Q: The target is a DUF3303 domain-containing protein from a Chloroflexota bacterium: MLNLVFRYQNETQANAEFKRQVEYLKEGPGIEVVRAEWRNADDGLWGFAVQGTGSEGNTVCGFAGVRGNTLTILVVDGPPDPSVEELFGALVERTLQ

The starting nanobody, numbered sequentially, is: QVQLQESGGGLVQAGGSLRLSCAASGSIRGIFDMDWDRQAPGKQRELVATITNSGSTDYADSVKGRFTISRDNAKNTVYLQMNSLKPEDTAVYYCNAWVVTRGSSFNDYWGQGTQVTVSS

Modelled complex:
């Protein structure tokens, strides 16, 4: 599991990096976009999540989220098992709070 | 499925003003950033101004103080107010928006561009 938080000087810089991360997530080998997650809530969080298969047949889930000046990246990697997606969903929900 | 439509370009004398508009339509659940880019003949496309979903803005140094980006989220429309225009501002101006569609995709979309020509 990878959980990284980046802070930028301003929202436009954070958003620019978020868009680059979204493109990176879309372009990964064996990664298929299963949902684009966005929020139009008072907290201003926007998120993008993907699920796919890594080079070794593993399940890989990736998320990028941006709020204000802050970008969050989550990656969960595990066996080809529905529990990996369930763990990823729980971690994303915790981040969205 | 998403379309961006620019308007407001034209011919103007140096020192004059123009206001560009770009309306997004189609299967839209939400719009993130909206930008104006420009491309002069023989030059690379450059970012002119950006506005975030919350209204934060940033500008290329060459247009700061002269150009103002704004958006109307109810109309899914972005504007570029261009004042004190110079011949160097002559270019095709393109709008760009990052859109969440009803199919839950999240992609950028581009308009076809509108010509701005500033005569000396």

A: All structures and binding effects here are computed, not measured.

Q: The first design combines N53F in CDR2 and V100M in CDR3. Binder Asn53 rests on target Trp46, and Val100 on Trp38 and Trp46. Which is predicted to bind more strongly, this or the start?

A: The variant appears stronger and becomes the baseline. Both new residues keep the same partners. Larger nonpolar side chains probably cover the tryptophans better, though neither substitution can be credited alone.

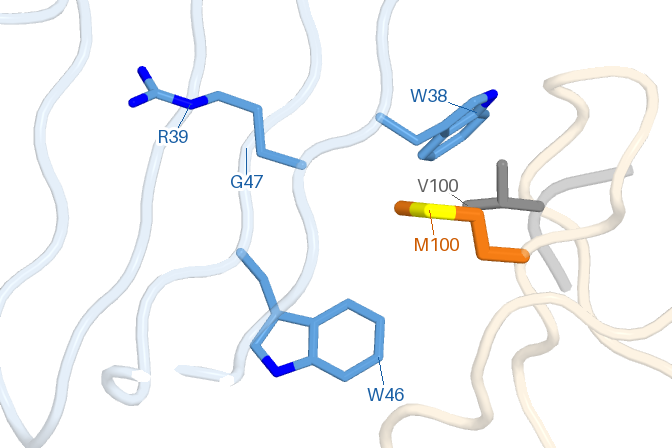
V100M near target Trp38 and Trp46, with the old side chain gray, the new one orange and target residues blue. In every panel, a dashed line is a polar contact in that particular model; the text goes by what most predictions agree on, which may be fewer bonds.

Q: In CDR3, Ser104 grazes target Ala36 and Asn107 hydrogen-bonds to target Lys26. Would you expect S104A with N107Q to loosen the hold?

A: No, the predicted hold is about the same, and the baseline stays. Ala104 brushes Trp38 and Gln107 only skims Lys26, suggesting that the hydrogen bond is dispensable.

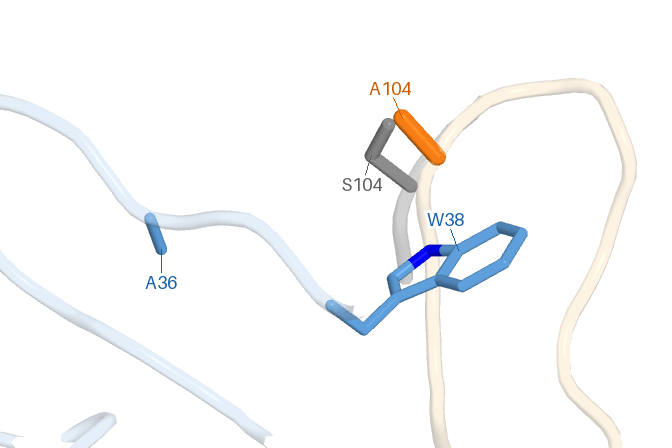
S104A with target Ala36 and Trp38.

Q: Phe32 in CDR1 nestles among target Asn15, Phe18, Lys19, Trp46 and Val66. Is F32H predicted to bind worse?

A: Yes, far worse, with no reliable binding pose. Smaller, polar histidine probably suits this largely hydrophobic pocket poorly.

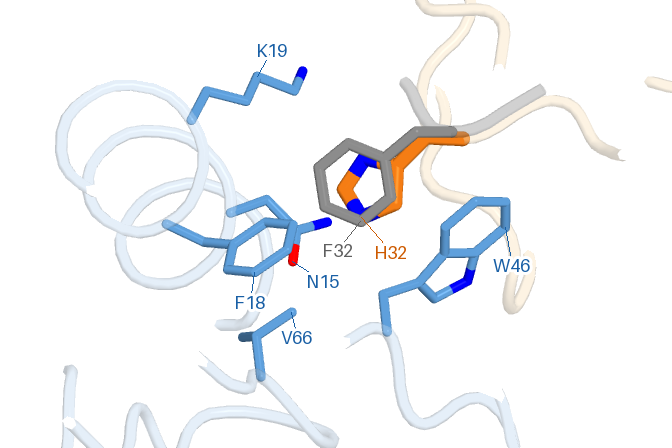
F32H with target Asn15, Phe18, Lys19, Trp46 and Val66.

Q: Arg29 in CDR1 just reaches target Trp38. Is R29H expected to increase affinity?

A: No, a large decrease is expected. His29 lies against Trp38, but binder Thr50 and Asp58 lose target Thr12, and Ser56 stops packing on Glu11. Accommodating the ring may pull CDR2 away.

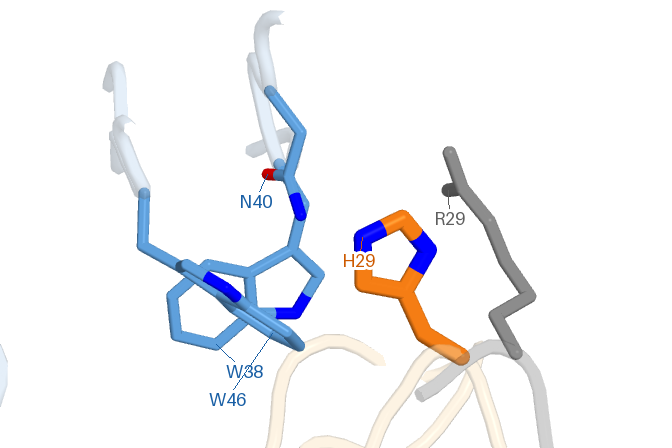
R29H with target Trp38, Asn40 and Trp46.

Q: Next come D33Y and W98E. Asp33 in CDR1 hydrogen-bonds to target Asn15 and forms a salt bridge with Lys19; Trp98 in CDR3 covers target Lys19, Val22 and Glu23. How does the pair rank?

A: The baseline is predicted to bind much more strongly, and the variant has no dependable pose. Removing the salt bridge or placing an acid near Glu23 could each be responsible.

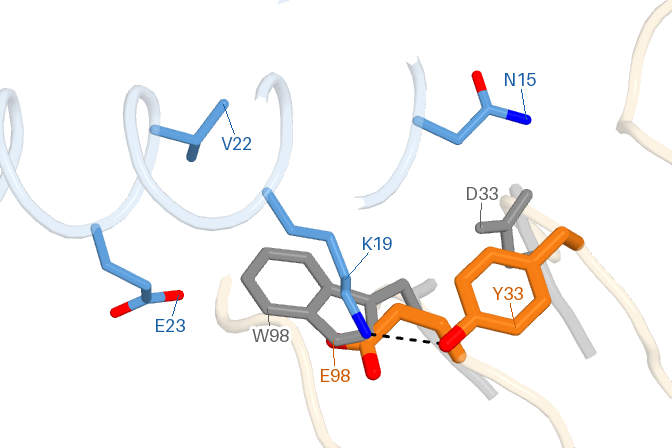
W98E and D33Y with target Asn15, Lys19, Val22 and Glu23.

Q: W98F alters that same tryptophan, while S104R replaces the serine grazing target Ala36. Would you expect them to loosen the hold?

A: No, they tighten it in the prediction, and this becomes the baseline. Phe98 keeps Lys19 and Val22 but leaves Glu23. Arg104 lies along Val33, Val34 and Ala36 and hydrogen-bonds to Val33's backbone. That reach along the target strand may help, though the two effects cannot be separated.

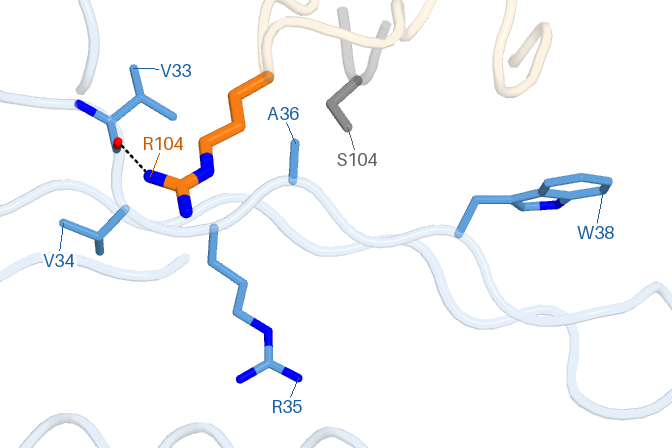
S104R with target Val33, Val34, Ala36 and Trp38.

Q: Ile31 in CDR1 has only slight contact with target Trp46. Is I31W predicted to bind worse?

A: Yes, far worse, and no pose can be trusted. So light a contact explains little, but tryptophan may be too bulky for the loop.

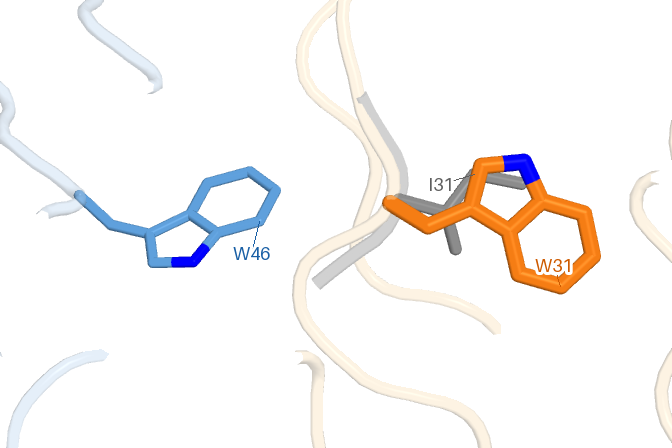
I31W laid onto the earlier design's pose, with target Trp46.

Q: Thr52 in CDR2 hydrogen-bonds to target Glu11 and sits against Glu11 and Thr12. Is T52P expected to increase affinity?

A: No, a decrease is expected. Pro52 touches Glu11 but cannot donate a hydrogen bond, a likely cost. Binder Asp33 also loses Asn15, while Arg29 trades the baseline's hydrogen bond to Ala36's backbone for contact with Trp38.

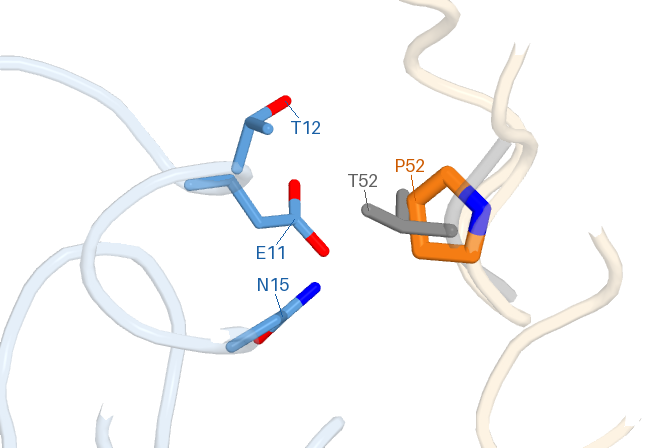
T52P with target Glu11, Thr12 and Asn15.

Q: Now I31W comes with F53L. Ile31 brushes target Trp46, and Phe53 leans on Trp38 and Trp46. Which ranks higher, variant or baseline?

A: The baseline is predicted to bind far more strongly, and the variant finds no convincing pose. I31W did this alone, so leucine's effect is unknown.

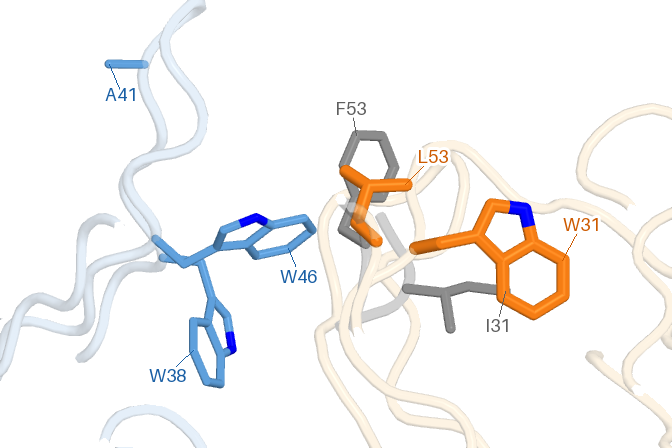
F53L and I31W with target Trp38, Ala41 and Trp46.

Q: Would you expect F32P, replacing the ring in the pocket around target Phe18 and Trp46, to loosen the hold?

A: Yes, the predicted hold loosens greatly. Pro32 retains only Trp46, the binder shifts, and Arg104 loses target Val33 and Val34. Proline probably leaves the pocket underfilled and may distort CDR1.

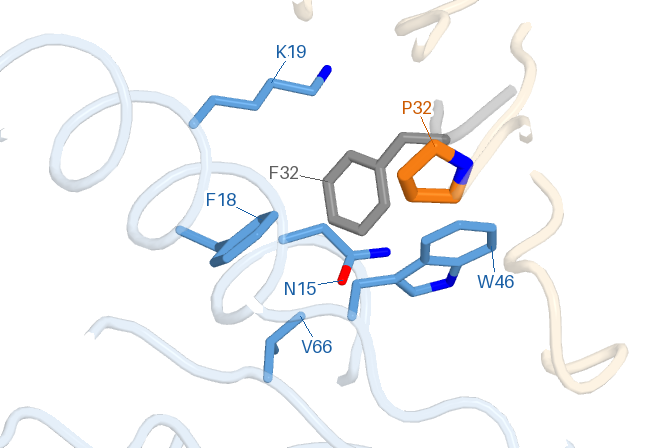
F32P with target Asn15, Phe18, Lys19, Trp46 and Val66.

Q: Asp58 in CDR2 rests against target Thr12. Is D58K predicted to bind worse?

A: Yes, far worse. Lys58 still meets Thr12, and binder Asp108 is no longer near the like charge of target Glu23, so the contacts do not explain the drop.

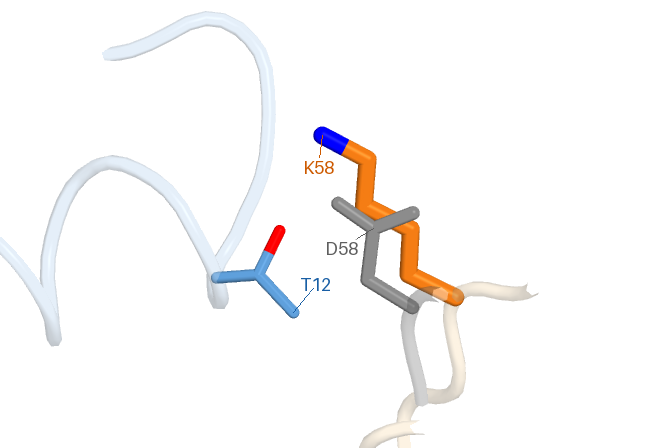
D58K with target Thr12.

Q: Arg29 hydrogen-bonds to target Ala36's backbone, and Thr57 in CDR2 skims target Thr12. Is R29V with T57S expected to increase affinity?

A: No, a large decrease is expected. Ser57 still skims Thr12, while Val29 packs against Trp38 without the hydrogen bond. Binder Arg104 loses its bond to Val33 too. Those losses may matter, but neither substitution is isolated.

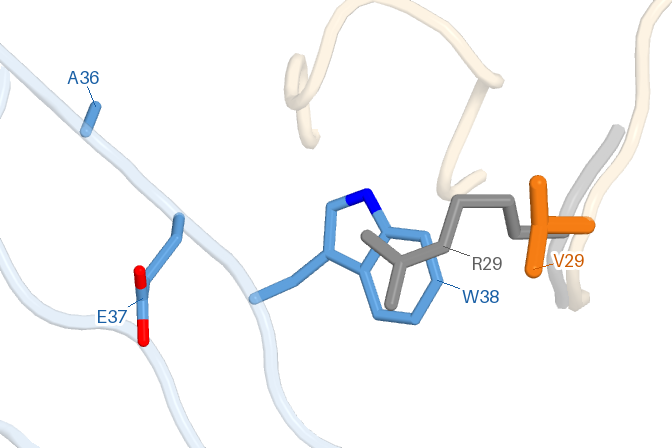
R29V with target Ala36, Glu37 and Trp38.

Q: How does R29I alone, replacing that same partner of target Ala36, rank against the baseline?

A: The baseline is predicted to be much stronger, and the variant has no reliable pose. A branched hydrocarbon offers no side-chain hydrogen bond and may crowd the target strand.

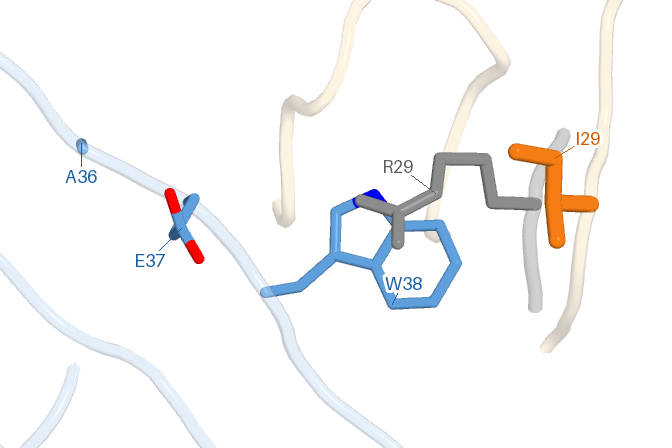
R29I with target Ala36, Glu37 and Trp38.

Q: Would you expect R29S, again changing the arginine bonded to target Ala36, to loosen the hold?

A: No, the modelled hold tightens, making this the baseline. Ser29 forms hydrogen bonds with target Trp38, one involving backbone. A small polar residue seems to fit closely where histidine, valine and isoleucine sit awkwardly.

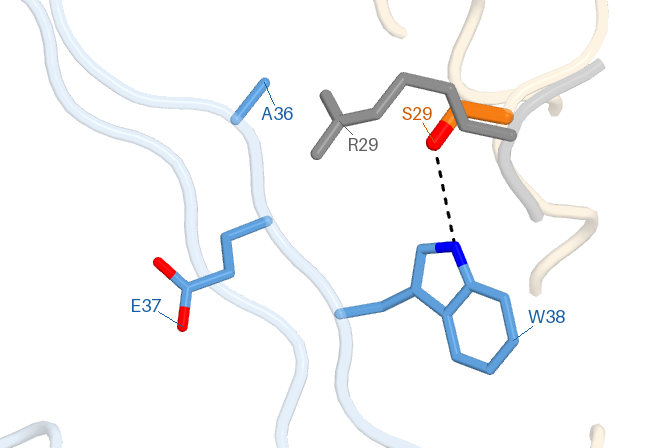
R29S with target Ala36, Glu37 and Trp38.

Q: T52R replaces the threonine that bonds to target Glu11 and touches Thr12. Is it predicted to bind worse?

A: Yes, far worse, with no credible pose. Arginine could pair with glutamate in principle, but this spot probably needs a short hydrogen-bond donor, consistent with the proline result.

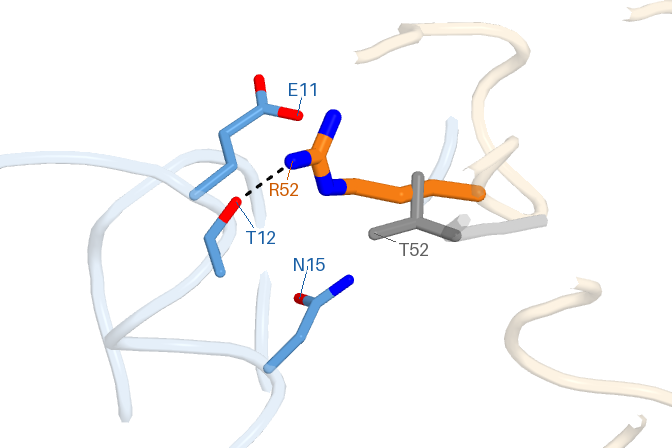
T52R with target Glu11, Thr12 and Asn15.

Q: Ser29 hydrogen-bonds to target Trp38, and neighboring Gly30 brushes Trp38 and Trp46. Is S29I with G30F expected to increase affinity?

A: No, a large decrease is expected, and no pose is dependable. Isoleucine already fared badly at 29, so any crowding from Phe30 remains a guess.

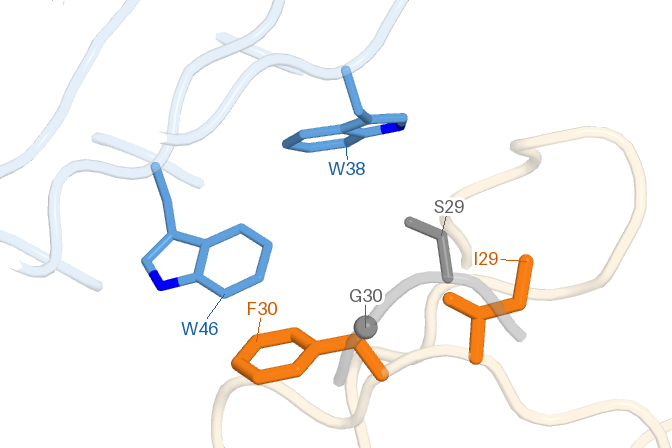
G30F and S29I with target Trp38 and Trp46.

Q: Phe32 fills the pocket by target Phe18, and Phe53 lies on target Trp38 and Trp46. How does F32I with F53M rank?

A: The baseline is predicted to bind far more strongly. Met53 keeps both tryptophans, but Ile32 holds only Asn15, Phe18 and Trp46, losing Lys19 and Val66. Binder Ser29 loses a hydrogen bond to Trp38, and CDR3 contacts rearrange, with Met100 moving from Trp46 to Trp38. An underfilled pocket would fit the other results at 32, though F53M may contribute.

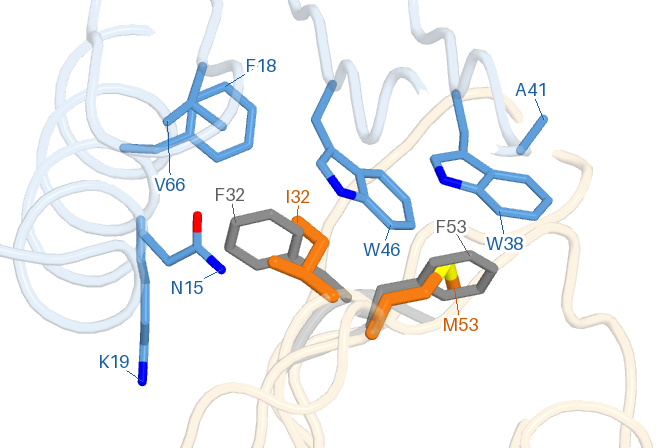
F32I and F53M with target Phe18, Lys19, Trp38, Trp46 and Val66.

Q: Which design is best overall?

A: The one carrying R29S, N53F, W98F, V100M and S104R. It is predicted to bind far better than the start, with a confidently modelled interface.

Its sequence is: QVQLQESGGGLVQAGGSLRLSCAASGSISGIFDMDWDRQAPGKQRELVATITFSGSTDYADSVKGRFTISRDNAKNTVYLQMNSLKPEDTAVYYCNAFVMTRGRSFNDYWGQGTQVTVSS

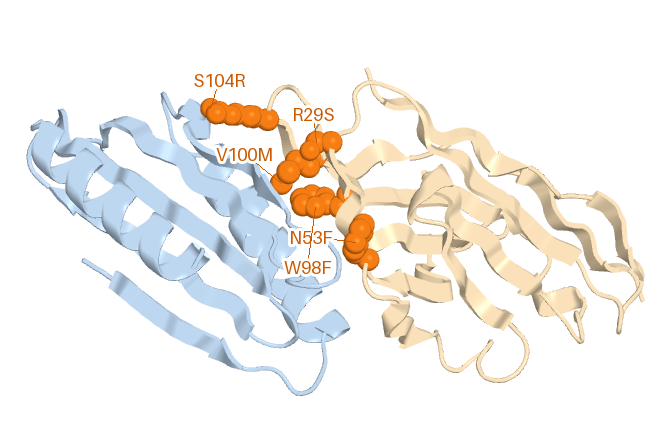
The final complex, with the target pale blue, the binder pale orange and side chains that differ from the start as orange spheres.

Q: What does this target want from a binder?

A: The predictions favor a hydrophobic center with short polar residues around it. Binder Phe32 fills the pocket between the target's helix and strands. Phe53 covers Trp38 and Trp46, Met100 meets Ala36, Glu37 and Trp46, Phe98 rests on Lys19 and Val22, and Phe106 touches Phe18, Val22, Trp46 and Phe48. Arg104 extends to Val33 and Ala36. The gains involving 53, 98, 100 and 104 come from paired substitutions, so individual credit is uncertain.

Among the binder's polar residues, the predictions favor Ser29 bonding to target Trp38, Asp33 pairing with Asn15 and Lys19, and Thr52, Ser54 and Ser56 donating hydrogen bonds to Glu11.

They disfavor replacing Phe32 with a smaller residue, histidine or branched hydrocarbons at 29, tryptophan at 31, proline or arginine at 52, lysine at 58, and Tyr33 combined with Glu98.